# Substitutions in a minibinder designed against a YCII-related domain

The target was a YCII-related domain-containing protein from an Anaerolineae bacterium.

Target sequence: MYVINYTPGAAWIAGQSISDQPLMEHSSYLQQLFDEQRLLFAGPFLDNAGGMAIISVQNEVEAQAIVNCDPAVVNQIFQASLHPWLTLFDSHAGKSLKSRSANEA

Starting binder: MTLEEARGKSRAELIRLATRLAREVKRKKGRRFGARIPRNPTKQEAEILLAYVIMRDPNSPEARLARRLKAALKEVQ

The predicted pose of the binder on its target:
């Protein structure tokens, strides 16, 4: 898994919150990644520092391509850093999909 | 609701209307509207949710209402 950390870039509109930035194409891009099951989580930081995404892809080359093709990065609204990530604390660990038992029938 | 009607609402009313609109859109779109909507959103959270409603379907009746609510909400303290 990889973490993308977004921060304001050169084209970020100074003095305006994230809800007023021109992020339509970025939102559509993230929706496409989500529909392809490549995006696990994404959202803005509430302090207007940017945002974050967690992506599930096979390798760093694929992850870097996702960052490089992101319209918000291409249009310089965000800068992005990419971080390979290992989950060490997971509140959902040990929960099984098999808990849907045959007793439901 | 017109923009003039939205501008007549209090901050608290605008936040409640924004929240209700986001929940309605989430009900219609299901998992494709992935926002986890807080029970009692702040003004900033409501503004972000309205922006997300607009971005998900820009030409919808919901987006038109969201634009009006967002404009009114930006004007209140």
């Amino acid at each position: 898994m990889y973490v993308i950390n977004y921060t304001p870039g050169a084209a970020w509109i100074a003095g305006q919150s994230i809800s007023d930035q021109p992020l339509m194409e970025h939102s559509s891009y993230l929706q496409q990644l989500f529909d392809e099951q490549r995006l696990l989580f994404a959202g803005p930081f509430l302090d207007n520092a940017g945002g974050m995404a967690i992506i599930s892809v096979q390798n760093e080359v694929e992850a870097q391509a996702i960052v490089n093709c992101d319209p918000a990065v291409v249009n310089q609204i965000f800068q992005a850093s990419l971080h390979p990530w290992l989950t060490l604390f997971d509140s959902h660990a040990g929960k099984s999909l098999k808990s849907r038992s045959a007793n439901e029938a | 609701m017109t923009l003039e009607e939205a501008r007549g609402k209090s901050r608290a009313e605008l936040i409640r209307l924004a929240t209700r609109l986001a929940r309605e859109v989430k009900r219609k779109k299901g998992r494709r509207f992935g926002a986890r909507i807080p029970r009692n959103p702040t003004k900033q959270e409501a503004e972000i949710l309205l922006a997300y409603v607009i971005m998900r379907d820009p030409n919808s009746p919901e987006a038109r209402l969201a634009r009006r609510l967002k404009a009114a909400l930006k004007e209140v303290q």

All structures and outcomes were computed, and none was confirmed by experiment.

## 1. L50->I

Binder residue L50, in helix 3, had no steady contact with the target. Relative to the starting design, L50->I made an equivalent predicted binder and was not kept. Isoleucine also stayed clear of the target, which probably explained the tolerance, although binder Y52 gained a hydrogen bond to target Q31.

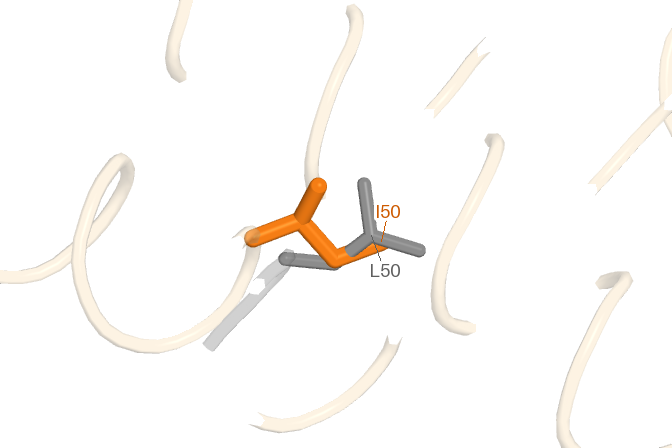
L50->I, with the old side chain gray and the new one orange; target residues, elsewhere blue, are too distant to be drawn. These views use one predicted model apiece and draw its polar contacts as dashes; the discussion ignores those that don't recur across predictions.

## 2. M55->Y

Binder M55, in helix 3, lay against target L23, M24 and S27. M55->Y produced tighter predicted binding and became the running best. Tyrosine retained those contacts and hydrogen-bonded to the backbone of target Q21, while binder R31 settled against target F34. The ring probably preserved the nonpolar packing while carrying a hydroxyl within reach of the backbone.

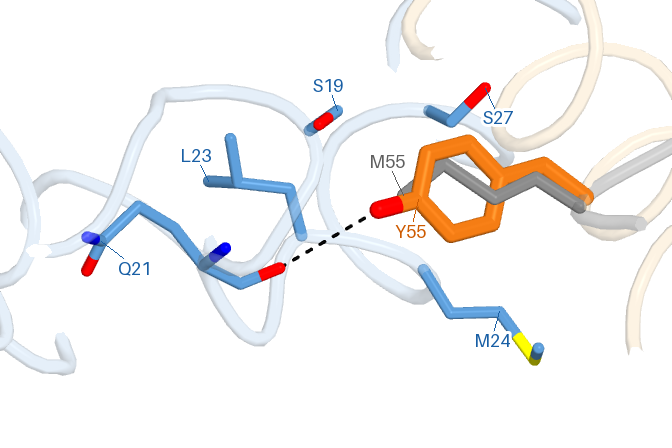
M55->Y beside target Q21, L23, M24 and S27.

## 3. R31->M, E45->P, E47->D and K70->M

In the binder, loop residue R31 touched target F34, while E45 and E47 in helix 3 met target L46 and grazed S19, respectively. Binder K70, in helix 4, engaged target S19 and formed a salt bridge with D20. The predicted outlook for binding was strongly negative, and the variant was discarded. It could not be placed reliably on the target. Proline may have disturbed helix 3, but no substitution could be singled out.

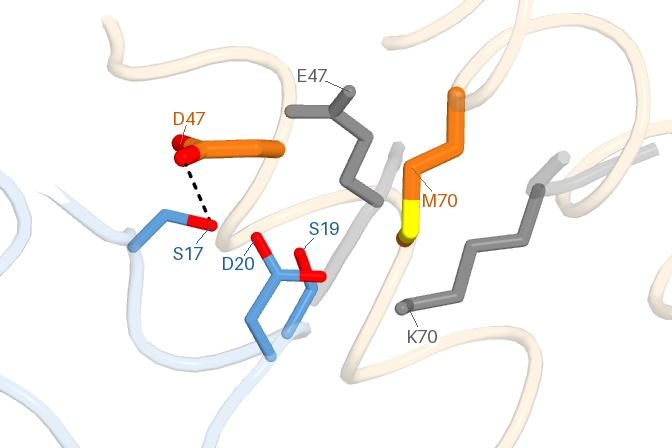
K70->M and E47->D with target S17, S19 and D20.

## 4. E47->K, R56->E, K70->R and K74->P

Binder R56, in helix 3, hydrogen-bonded to target S27 and Q31. Binder E47 grazed target S19, and binder K70 and K74 in helix 4 both paired with target D20. Together, the substitutions loosened the modelled hold and were dropped. Binder R70 kept its salt bridge, but P74 had none, E56 scarcely reached target Q31, and binder R31 and A51 lost their packing. Any of these losses could have contributed.

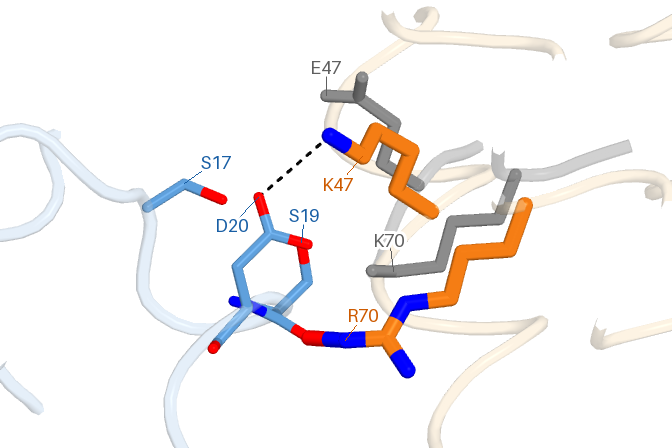
K70->R and E47->K with target S17, S19 and D20.

## 5. R31->Y

The binder's R31 rested on target F34. Relative to the running best, R31->Y made an equivalent predicted binder and was not adopted. Tyrosine also lay against F34, suggesting that either a ring or arginine's aliphatic stem could cover it. Added contacts from binder R32 and R56 to target Q31 brought no evident benefit.

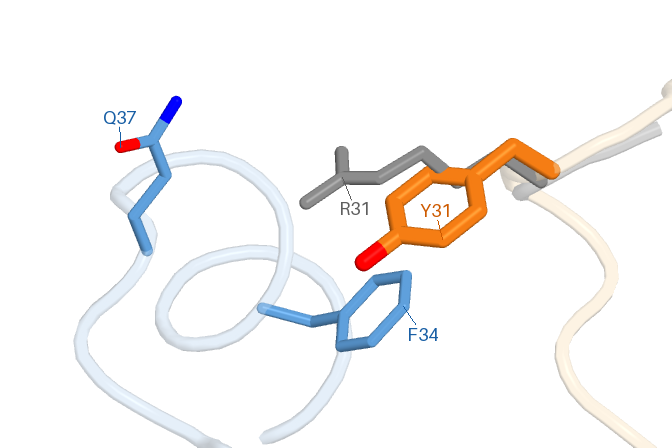
R31->Y beside target F34 and Q37.

## 6. Q44->K, E45->S, E47->I and K70->Y

Binder Q44 and E45, in helix 3, leaned on target L46, with Q44 also hydrogen-bonding to its backbone. Binder E47 brushed target S19, and binder K70 engaged target S19 and D20. The combination produced much looser predicted binding than the running best and was rejected. No dependable binding arrangement emerged, perhaps because separate contact patches were altered at once.

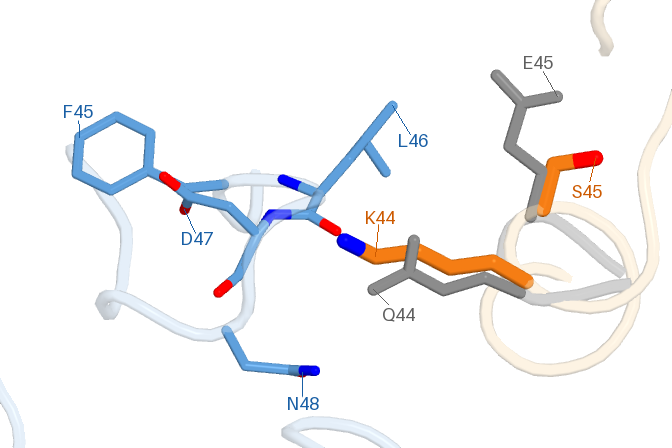
Q44->K and E45->S, overlaid on the earlier design's pose, with target F45, L46, D47 and N48.

## 7. R56->Y

Binder R56 lay against target S27 and hydrogen-bonded to both S27 and Q31. The predicted outlook for R56->Y was positive, and it joined Y55 in the running best. Tyrosine gave up those bonds and packed against target Q31, which also gained a hydrogen bond from the backbone of binder R32. Binder R31 eased away from target F34. A rigid ring may have suited this site better than flexible polar contacts that compete with water.

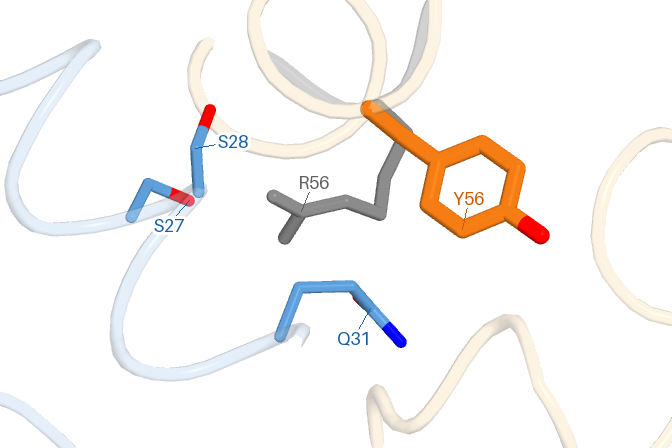
R56->Y beside target S27, S28 and Q31.

## 8. Y55->D

Binder Y55 covered target L23, M24 and S27 and bonded to the Q21 backbone. Y55->D loosened the predicted hold, so tyrosine stayed. Aspartate hydrogen-bonded to target S27 and still touched M24, but reached neither Q21 nor L23. Binder R31 gained contacts, while Y56 lost its packing. A short, charged side chain probably fitted this partly nonpolar patch poorly.

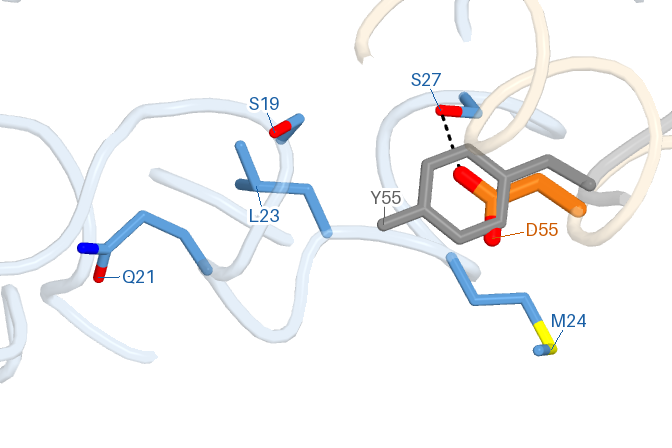
Y55->D beside target Q21, L23, M24 and S27.

## 9. Q44->E

Binder Q44 touched target L46 and bonded to its backbone. Relative to the running best, Q44->E made a comparable predicted binder and was not retained. Glutamate, which lacks glutamine's hydrogen-bond donor, formed no steady contact, implying that the original interaction contributed little.

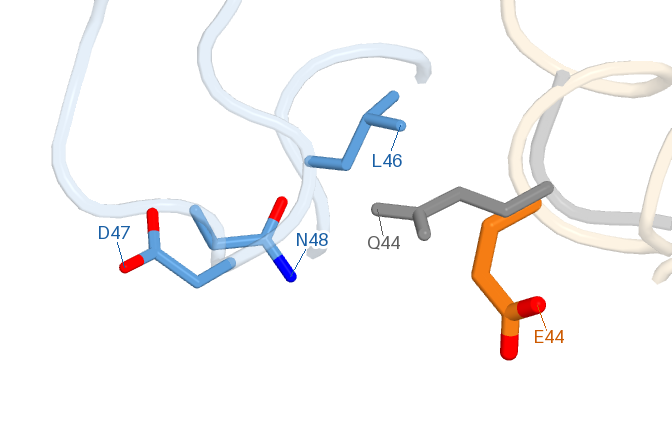
Q44->E with target L46, D47 and N48.

## 10. I37->R

I37, in a binder loop, made no persistent contact with the target. Compared with the running best, I37->R produced looser predicted binding and was discarded. Arginine made no lasting contact either, so the contacts did not explain the result.

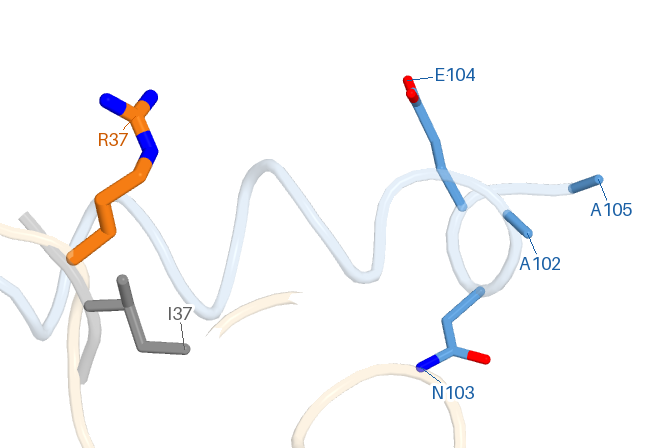
I37->R with target A102, N103, E104 and A105.

## 11. Q44->W

This variant again replaced the binder glutamine that bonded to the backbone of target L46. The computed outlook for Q44->W was negative, and glutamine remained. Tryptophan touched target S17, L46 and N48 without the hydrogen bond. Because glutamate had lost that bond harmlessly, bulk seemed the likelier problem.

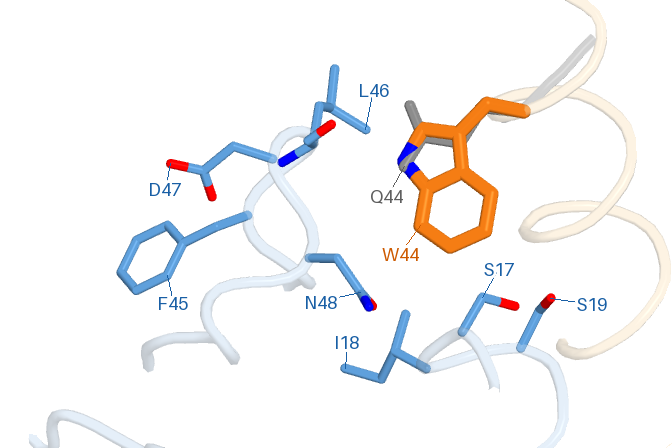
Q44->W among target S17, I18, L46 and N48.

## 12. K70->M

Binder K70 touched target S19, bonded to its backbone and paired with D20. K70->M left the predicted hold neither tighter nor looser and was not kept. Methionine only brushed target S19, and binder A51 lost its packing there. Binder K74 gained a hydrogen bond to that serine, possibly compensating.

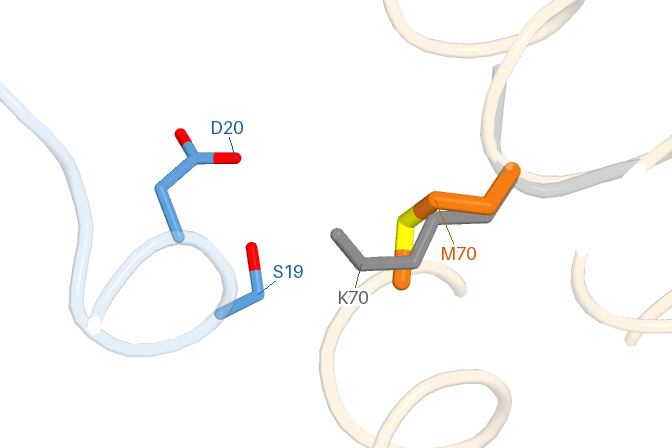
K70->M beside target S19 and D20.

## 13. P58->L

Binder P58, in the loop after helix 3, rested on target M24. Relative to the running best, P58->L made a far poorer predicted binder and was rejected. Leucine still touched M24, and binder R31 gained contacts, but binder R32 lost its salt bridge to target D35 and binder Y56 its packing against target Q31. Proline's rigidity may have helped to position the wider interface.

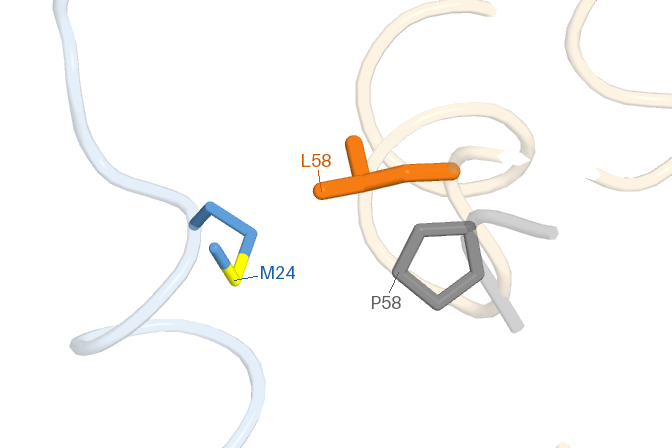
P58->L beside target M24.

## 14. A22->F, A35->M, Y52->Q and Y55->D

Binder A22, in helix 2, and A35, in a loop, lacked steady target contacts. In helix 3, Y52 bonded to target Q31, and Y55 spanned target Q21, L23, M24 and S27. The substitutions produced much looser predicted binding and were dropped. The binder shifted, its Q52 and D55 bonding to target S27 and its M35 grazing target Q31. Y55->D, unfavorable alone, probably accounted for part of the decline.

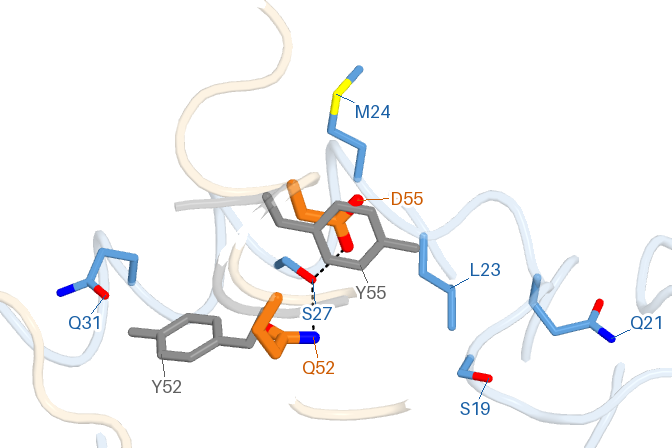
Y55->D and Y52->Q with target Q21, L23, M24, S27 and Q31.

## 15. R31->Y, E47->Q, A51->T and Y52->F

Binder R31 now only grazed target F34. Along binder helix 3, E47 brushed target S19, A51 lay against it, and Y52 bonded to target Q31. The predicted outlook was positive, and all four substitutions entered the running best. Binder Y31 packed against target F34, T51 and Q47 preserved the contacts with target S19, and F52 lightly touched target S27 and Q31. Binder K70 lost its packing and salt bridge. Improved nonpolar fit may have helped, but R31->Y alone had been neutral in an earlier background, and the others were not isolated.

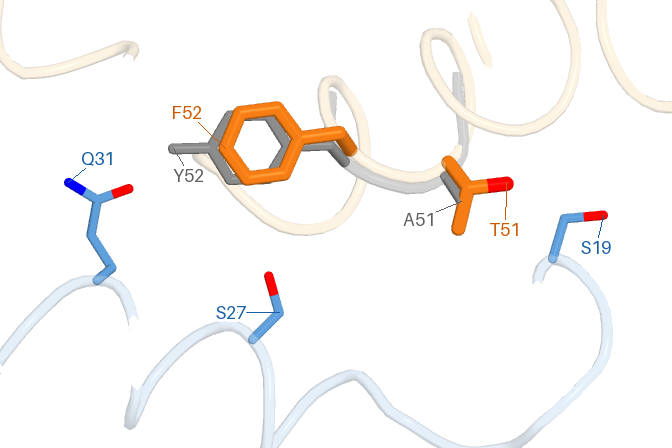
Y52->F and A51->T with target S19, S27 and Q31.

## 16. R32->L

Binder loop residue R32 formed a salt bridge with target D35 and bonded through its own backbone to target Q31. R32->L greatly loosened the modelled hold and was rejected. Leucine made no lasting contact, suggesting that the charge pair had helped anchor the loop.

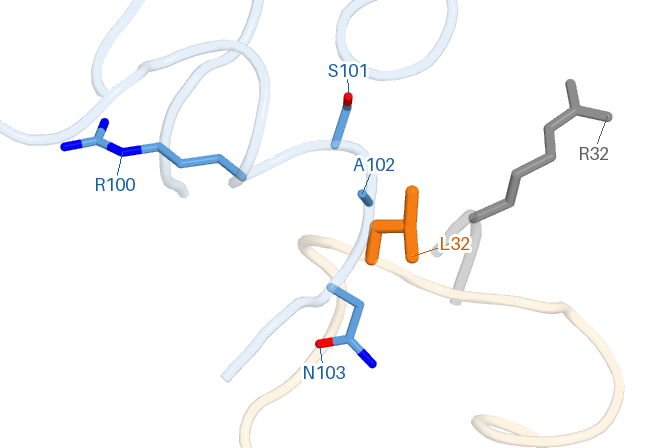
R32->L, with the old binder overlaid on the new pose, near target R100, S101, A102 and N103.

## 17. Y55->M

Binder Y55 still covered target L23, M24 and S27 and bonded to the Q21 backbone. Relative to the running best, Y55->M made a poorer predicted binder and was not kept. Methionine retained the packing but lost the hydrogen bond, while binder K70 regained its salt bridge to target D20. Like the second variant, this pointed to the value of tyrosine's ring and hydroxyl.

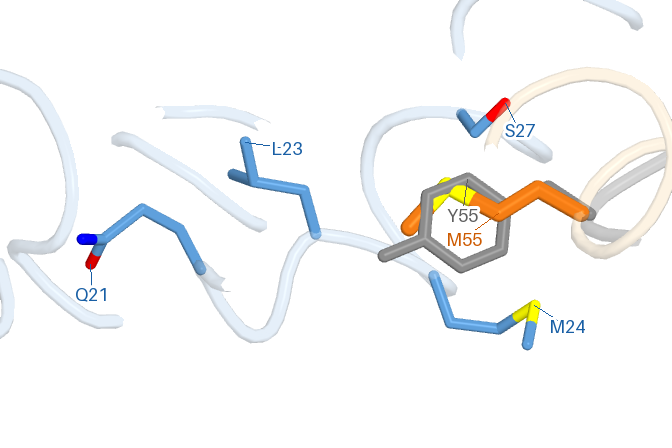
Y55->M beside target Q21, L23, M24 and S27.

## The final design and what the predictions favored

Variant 15 was the best overall, with a confidently modelled interface and far better predicted binding than the start. It carried R31->Y, E47->Q, A51->T, Y52->F, M55->Y and R56->Y.

Final binder: MTLEEARGKSRAELIRLATRLAREVKRKKGYRFGARIPRNPTKQEAQILLTFVIYYDPNSPEARLARRLKAALKEVQ

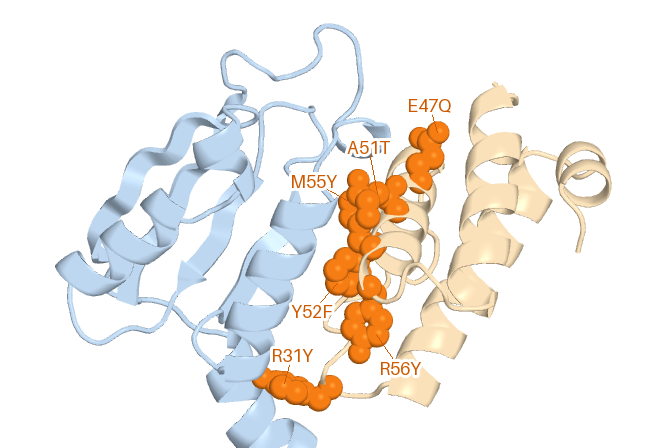
The final complex, with the target pale blue, the binder pale orange and side chains that differ from the start as orange spheres.

The predictions favored tyrosine at binder position 55, covering target L23, M24 and S27 while bonding to the Q21 backbone, and another at 56, against target Q31. They also favored keeping the binder's positively charged R32 opposite target D35 and its rigid P58 against target M24. Binder I48, on target I18 and P44, supplied nonpolar packing but was never varied. Binder Y31, E45 and T51 met target F34, L46 and S19, respectively, without demonstrated individual benefit, and the contacts of binder Q44 and K70 appeared dispensable when removed singly.

Within the binder, the predictions argued against aspartate or methionine at 55, leucine at 32 or 58, arginine at 37 and bulky tryptophan at 44. Combinations that placed proline in a helix or replaced E45 also fared poorly, although their causes remained unresolved.